Interviewer: The target is the bacterial large ribosomal subunit protein uL23, and the binder is a nanobody.

Target sequence: MRISNIINRPIVTEKSTNLTKEGKFTFDVNRSASKGAIANDINRIYGVDVVDVRTYIMPGKQRRVSRTSRETARKLWKKAVVKLKEGQTIDMFGQG

Starting design: EVQLVESGGGVVQPGRSLRLSCAASGYNFGLHTMHWVRQAPGKGLEWIGSIGFVGYTNYNPSLKSLVTISRDDSTNTLYLQMNSLRAEDTAIYYCARGRGGIGKPGDLSNFDWWGKGTLVTVSS

A model of the two together, with the target as the first chain:
């Protein structure tokens, strides 16, 4: 069975964590995904109502462990920040 | 369709350890908080703990020293490690998928899919 993978992974940084206080949640998404597809998938996955989606094409970063590799060409990726209907949230950390 | 299948239950002697597994399918496992819940005979449901989709764990304070929750997103498997089992740990153990909203720990409305449970009996 093939599961559509519009949402790749959550983005958890100090900035994105602070945005959750404003009802905004940040994800790495399929680069070809439209804002509507992103919203629909988030709504479906979490049972929430997305009221706004902002997307950004981001340069990738390569992390080196010690001296094992050189920096490589950056892989572009799409970041999505979704805003939920007031009073809704996504439990990313297992609080509830 | 979403499926959660627990395994690893059975009869075990007091003082022993047991690892339960929950095989998940039909959804993107890595994007969901997962939970373990148990029900002892004649008792209500007791939340054991959770693991977020970024790997953070939270535990029922009364069980925190006895259990460890882990997940393997490459095999879509949730685990519950239980140590130093006692008779009061006899229960049906369920895995459950978090709905995504924030509720109080142990609030059953926070879960949208449940496994069928696996029975653990701790007996001499």
């Amino acid at each position: 069975m093939r599961i559509s993978n519009i949402i790749n992974r959550p983005i958890v940084t100090e900035k994105s964590t602070n945005l959750t206080k404003e009802g905004k949640f940040t994800f790495d998404v399929n680069r070809s995904a439209s804002k509507g597809a992103i919203a629909n998938d988030i709504n479906r996955i979490y049972g929430v109502d997305v009221v706004d989606v902002r997307t950004y094409i981001m340069p990738g970063k390569q992390r080196r462990v010690s001296r094992t590799s050189r920096e490589t060409a950056r892989k572009l990726w799409k970041k999505a920040v979704v805003k939920l209907k007031e009073g809704q949230t996504i439990d990313m950390f297992g609080q509830g | 369709e979403v499926q959660l299948v627990e395994s690893g239950g059975g009869v075990v002697q007091p003082g022993r350890s047991l690892r339960l597994s929950c095989a998940a399918s039909g959804y993107n496992f890595g994007l969901h908080t997962m939970h373990w819940v148990r029900q002892a005979p004649g008792k209500g449901l007791e939340w054991i703990g959770s693991i977020g989709f970024v790997g953070y764990t939270n535990y029922n304070p009364s069980l925190k020293s006895l259990v460890t929750i882990s997940r393997d997103d490459s095999t879509n498997t949730l685990y519950l490690q239980m140590n130093s089992l006692r008779a009061e740990d006899t229960a049906i153990y369920y895995c459950a998928r978090g709905r995504g909203g924030i509720g109080k720990p142990g609030d059953l409305s926070n879960f949208d899919w449940w496994g069928k449970g696996t029975l653990v009996t701790v007996s001499s």

How does it sit?

Designer: Numbering each chain sequentially, the binder's CDR1 loop lies against target Ile7, Arg9 and Tyr46. CDR2 covers a hydrophobic patch around target Pro10 and Met92, and all three loops hydrogen-bond to the backbone of the target's tail, from Asp91 to Gly96. These structures and all effects on binding are computed, not measured, and may be mistaken.

Interviewer: Each round edits the parent, the best design so far. What does L31V do?

Designer: Leu31 in CDR1 rests on target Ile7 and Arg9, and its backbone hydrogen-bonds to Tyr46. Valine comes out behind in the prediction. The variant has no reliable placement, but a shorter side chain may fall short of that surface.

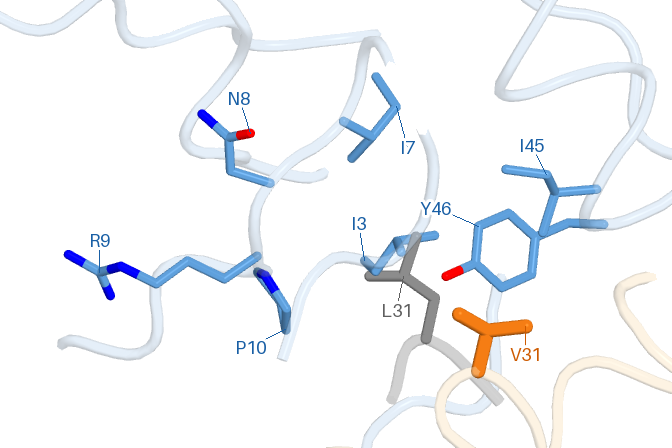
L31V near target Ile7, Arg9 and Tyr46, with the old side chain gray, the new one orange and target residues blue. Here and below, any dashes link polar atoms that lie close in one sampled model; some don't hold up in repeat predictions, and the text doesn't count them.

Interviewer: And G100V, in CDR3?

Designer: Gly100 makes a backbone-to-backbone hydrogen bond with target Asp91. The edit is predicted to weaken binding. Its contacts are uncertain, though a branched side chain could keep the two backbones apart.

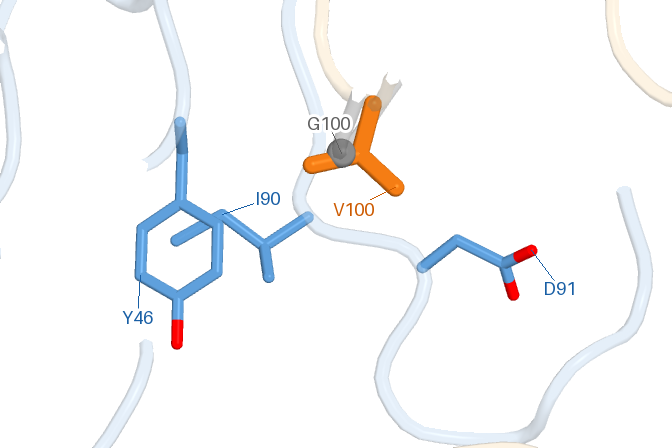
G100V with target Tyr46, Ile90 and Asp91.

Interviewer: What about G52H?

Designer: Gly52 in CDR2 only grazes target Met92, Phe93 and Gly94. Histidine gives a poorer predicted binder, without a dependable arrangement. There may be too little room beside the tail for a ring.

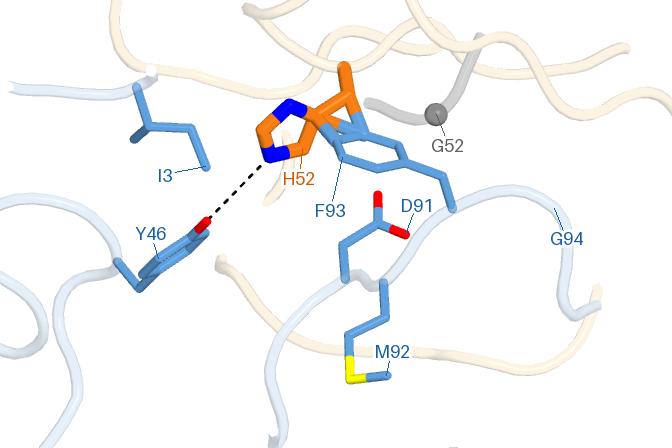
G52H with target Met92, Phe93 and Gly94.

Interviewer: Next door, F53N?

Designer: Phe53 nestles among target Pro10, Tyr46, Ile90 and Met92, pairing backbones with Met92. Asparagine comes out behind in the prediction. Where it settles is unclear, but a small polar amide probably suits this greasy patch poorly.

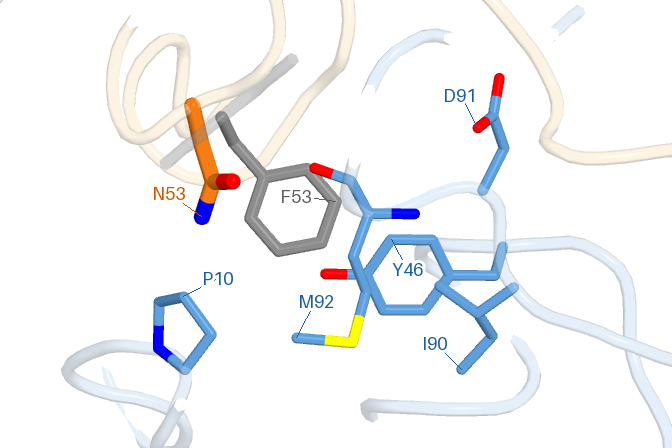
F53N, laid onto the parent's pose, with target Pro10, Tyr46, Ile90 and Met92.

Interviewer: How does N28V fare?

Designer: Asn28 in CDR1 brushes target Ile3 and Ile7. Predicted binding is about the same, so the parent stays. Valine leans on target Ile3, and binder Asn58 gains contact with target Gln95, apparently adding little.

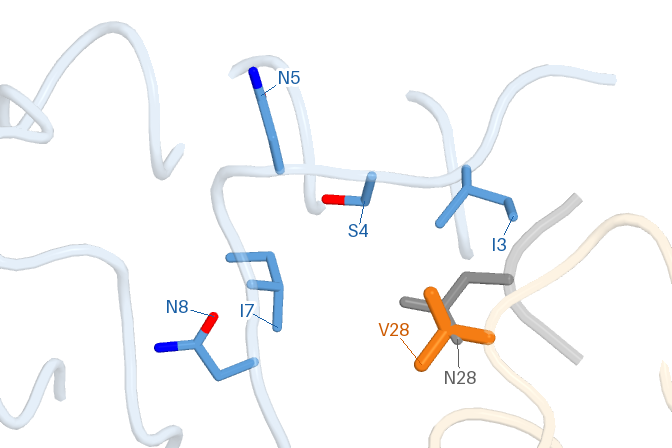
N28V with target Ile3, Ser4 and Ile7.

Interviewer: And G26I together with L31Y?

Designer: Gly26 skims target Met1 and Ile3, while Leu31 meets target Ile7, Arg9 and Tyr46. The pair is predicted to weaken binding and yields no trustworthy structure. Position 31 may prefer leucine's shape to both smaller and larger side chains, but either edit could be responsible.

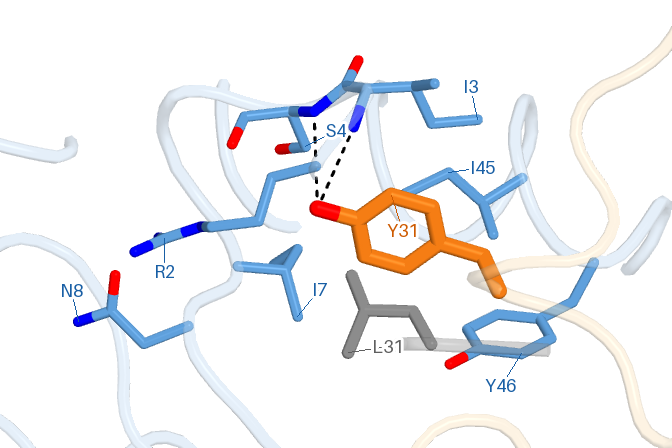
L31Y with target Ile3, Ile7 and Tyr46.

Interviewer: What happens with V54W?

Designer: Val54 in CDR2 sits against target Val12. Tryptophan makes a poorer predicted binder. Its placement is unresolved, though the bulky ring plausibly overfills a small hydrophobic contact.

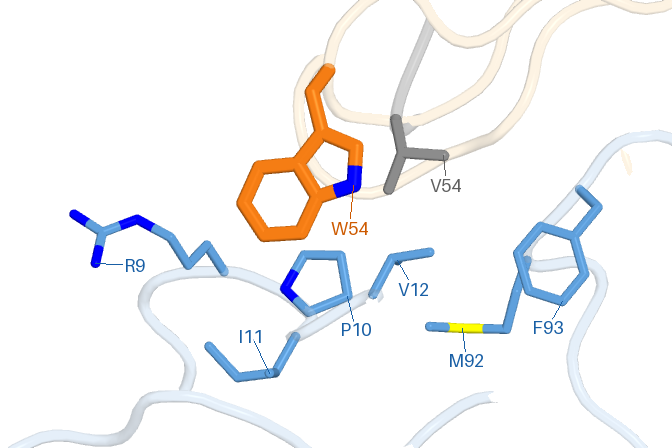
V54W with target Pro10, Val12 and Phe93.

Interviewer: And G101Q?

Designer: Gly101 in CDR3 hardly reaches target Thr89 and Asp91. Glutamine comes out ahead in the prediction and joins the parent. It hydrogen-bonds to the backbone of target Tyr46 and Gly47 and lies against Val48. Nearby, binder Ile102 gains contact with target Gln95, and binder Gly103 pairs backbones with target Gly96. The long polar side chain probably bridges a gap and steadies the loop.

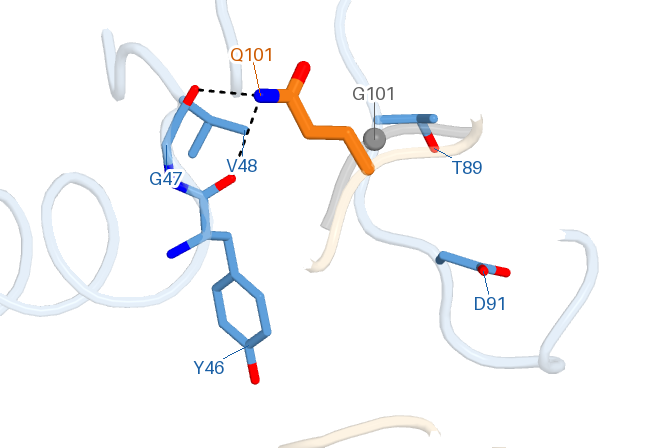
G101Q with target Tyr46, Gly47 and Val48.

Interviewer: What about N58R with I102T?

Designer: Asn58 in CDR2 hydrogen-bonds to the backbone of target Phe93 and Gly94, and Ile102 in CDR3 touches target Thr89, Asp91, Gln95 and Gly96. The prediction is about level, and neither edit is kept. Arginine trades those bonds for packing against target Gly94 and Gln95, while threonine hydrogen-bonds to target Thr89 and still touches Gln95. Gains and losses may cancel.

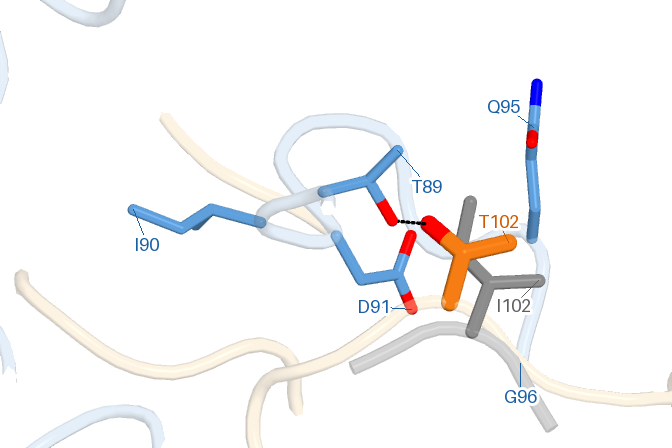
I102T with target Thr89, Asp91 and Gln95.

Interviewer: And F53M with I102R?

Designer: Phe53 fills the hydrophobic patch, and Ile102 lies along target Thr89 and the tail. Together the edits are predicted to strengthen binding, and both carry forward. Methionine keeps target Pro10, Tyr46 and Met92, including the backbone bond, but loses Ile90, and binder Leu31 loses a contact with target Pro10. Arginine hydrogen-bonds to target Gln95 and touches Gly96. A flexible hydrophobic fit or the new bond could explain the gain.

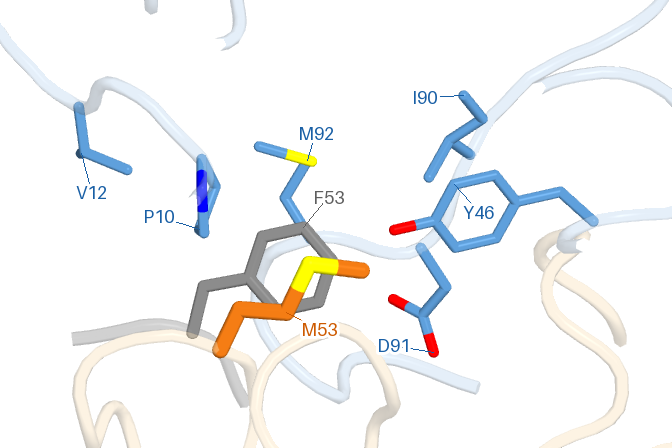
F53M with target Pro10, Tyr46 and Met92.

Interviewer: How about V54K with N58H?

Designer: Val54 touches target Val12, and Asn58 holds the backbone of target Phe93 and Gly94. This variant comes out far behind in the prediction, with no reliable geometry. A charge beside a hydrophobic residue could be costly, as could losing the amide's bonds.

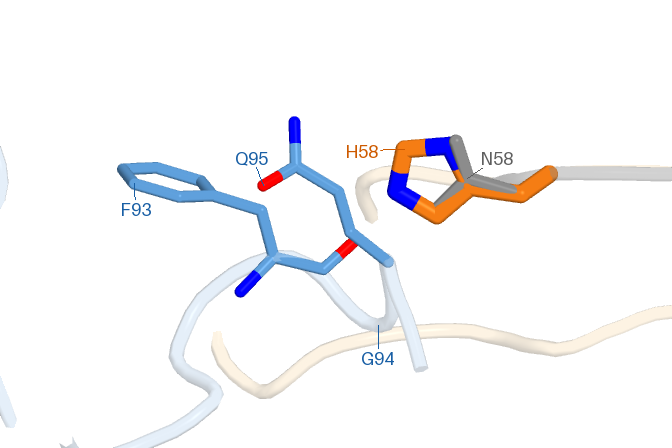
N58H, laid onto the parent's pose, with target Phe93, Gly94 and Gln95.

Interviewer: What does T33G do?

Designer: Thr33 in CDR1 hydrogen-bonds to the backbone of target Asp91 and rests on Gly94. Glycine is predicted to weaken binding greatly. It makes no lasting contact, and binder Ser50 and Asn110 lose their bonds to target Gly94 and Gly96, although binder Val54 gains target Phe93. Threonine seems to position the tail for its neighbors.

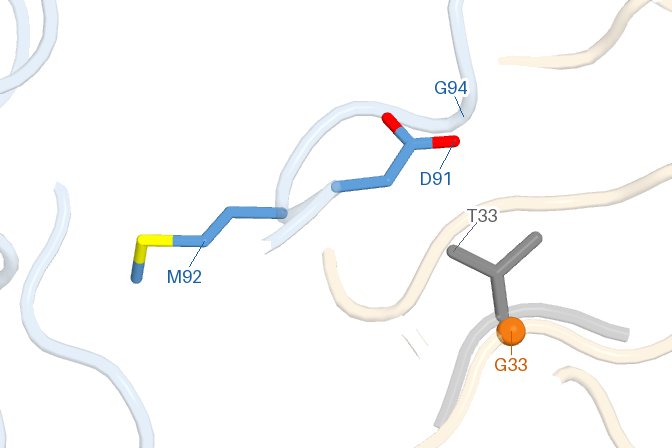
T33G with target Asp91, Met92 and Gly94.

Interviewer: And Y56G?

Designer: In this parent, Tyr56 in CDR2 lies against target Val12 and Phe93. Predicted binding is essentially unchanged, so tyrosine stays. Glycine just grazes target Phe93, binder Ser50 loses its packing against target Gly94, and binder Asn58 loses its bond to target Phe93. The ring appears dispensable despite those losses.

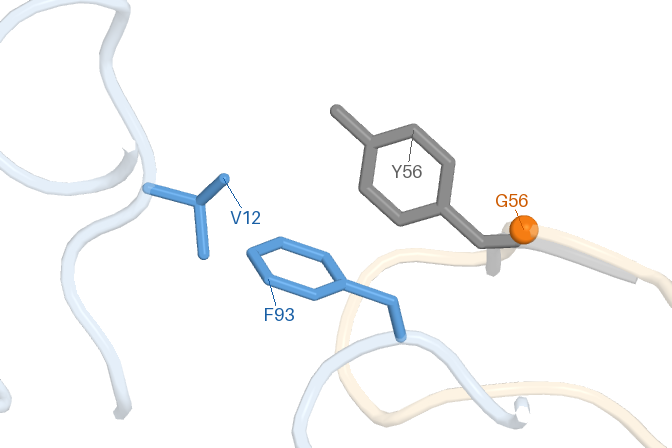
Y56G with target Val12 and Phe93.

Interviewer: At the same position, Y56K?

Designer: Again the tyrosine starts against target Val12 and Phe93. Lysine gives a better predicted binder, which becomes the parent. It touches only target Phe93, presumably through its hydrocarbon stem, while binder Thr33 gains a bond to the backbone of target Gly94. Since removing the ring alone is neutral, lysine may help the tail settle.

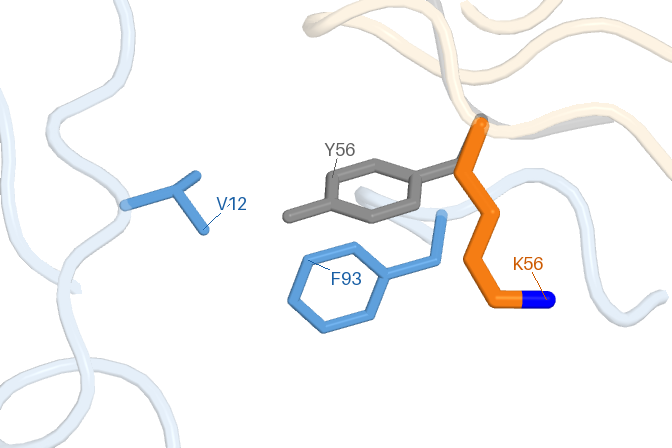
Y56K with target Val12 and Phe93.

Interviewer: What about N28I?

Designer: Asn28 now lies against target Ile3 and Ser4 and hydrogen-bonds to the Ser4 backbone. Isoleucine comes out far behind in the prediction. It retains only target Ile3, and binder Arg102 loses its bond to target Gln95. Valine's neutral result comes from a parent without the Ser4 bond, which may explain why such similar edits differ.

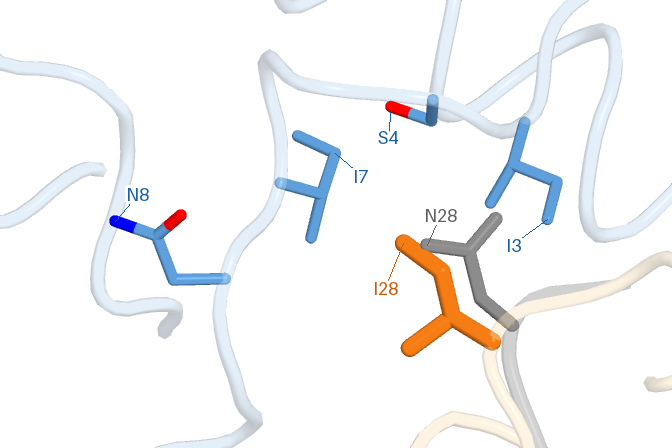
N28I with target Ile3 and Ser4.

Interviewer: And G30Y with R102I?

Designer: Gly30 in CDR1 scarcely meets target Pro10. Arg102 hydrogen-bonds to target Thr89 and Gln95 and touches Asp91 and Gly96. The pair is predicted to strengthen binding and is kept. Tyrosine bonds to the backbone of target Ile7 and lies across Asn8 and Arg9. The restored isoleucine keeps the backbone bond to target Thr89 and lines the tail, while binder Gln101 gains a bond to that threonine's backbone. Tyrosine's added surface is a plausible cause, but it is not tested alone.

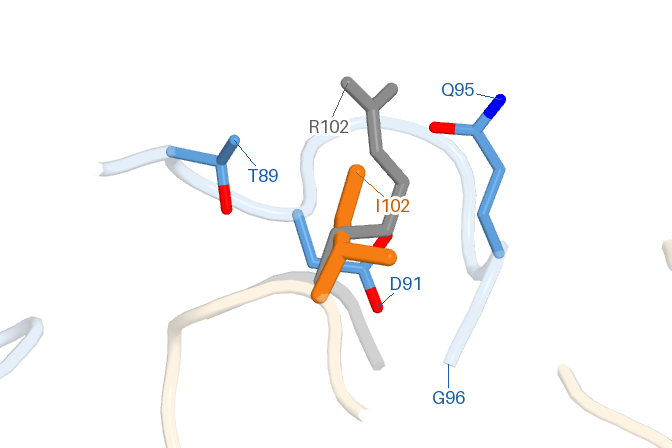
R102I with target Thr89, Asp91, Gln95 and Gly96.

Interviewer: How does Y27E fare?

Designer: Tyr27 in CDR1 makes only glancing contact with target Ile3. Glutamate gives a much poorer predicted binder. It has no stable target contact, binder Asn28 lets go of target Ser4, and binder Gln101 loses its bond to target Thr89. Tyrosine's own contact cannot explain so much, so it may support the loop's shape.

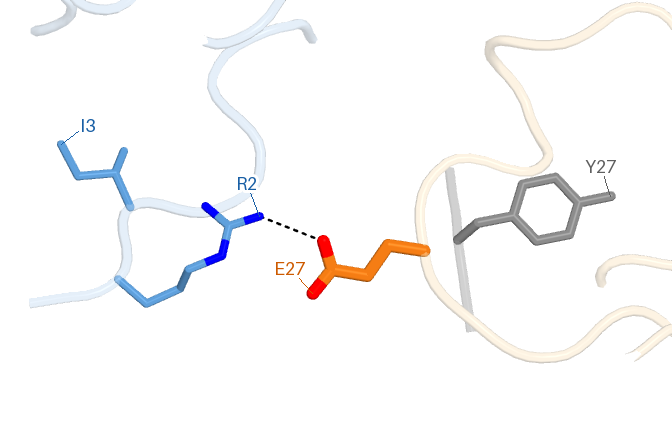
Y27E with target Arg2 and Ile3.

Interviewer: Which design is best overall?

Designer: The one carrying G30Y, F53M, Y56K and G101Q, with position 102 back at isoleucine. It comes out far ahead of the start in the prediction, with a confidently modelled interface.

Its sequence: EVQLVESGGGVVQPGRSLRLSCAASGYNFYLHTMHWVRQAPGKGLEWIGSIGMVGKTNYNPSLKSLVTISRDDSTNTLYLQMNSLRAEDTAIYYCARGRGQIGKPGDLSNFDWWGKGTLVTVSS

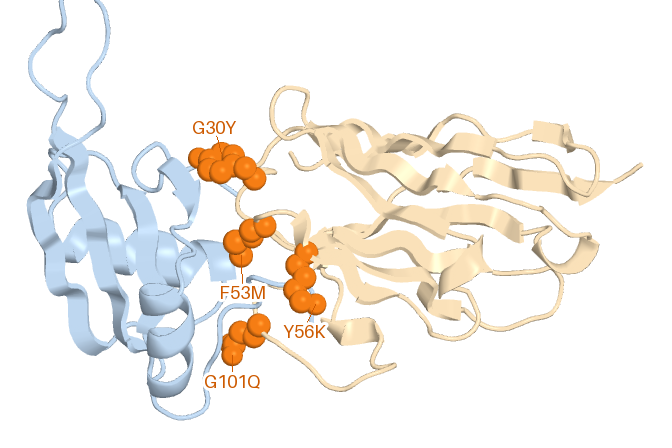
The whole final complex, with the target pale blue, the binder pale orange and side chains that differ from the start as orange spheres.

Interviewer: So what does this target want from a binder?

Designer: The predictions favor hydrogen bonds to the target's backbone. Binder Thr33, Ser50, Asn58 and Asn110 hold the tail with small polar side chains, helped by the backbones of Gly100 and Gly103. Binder Gln101 reaches target Gly47 and Thr89, while binder Asn28 and Tyr30 engage the target's N-terminal stretch.

They also favor moderately sized hydrophobic side chains on the binder: leucine at 31, methionine or phenylalanine at 53, and valine at 54. Position 56 does best with lysine, and 102 appears tolerant, though it only changes in paired edits.

They disfavor bulk at binder positions 52, 54 and 100, a small polar residue at 53, shortening Leu31, stripping Thr33, and replacing Asn28 with a hydrophobic residue once its bond has formed. They also favor keeping Tyr27 over an acidic residue, even though it hardly touches the target.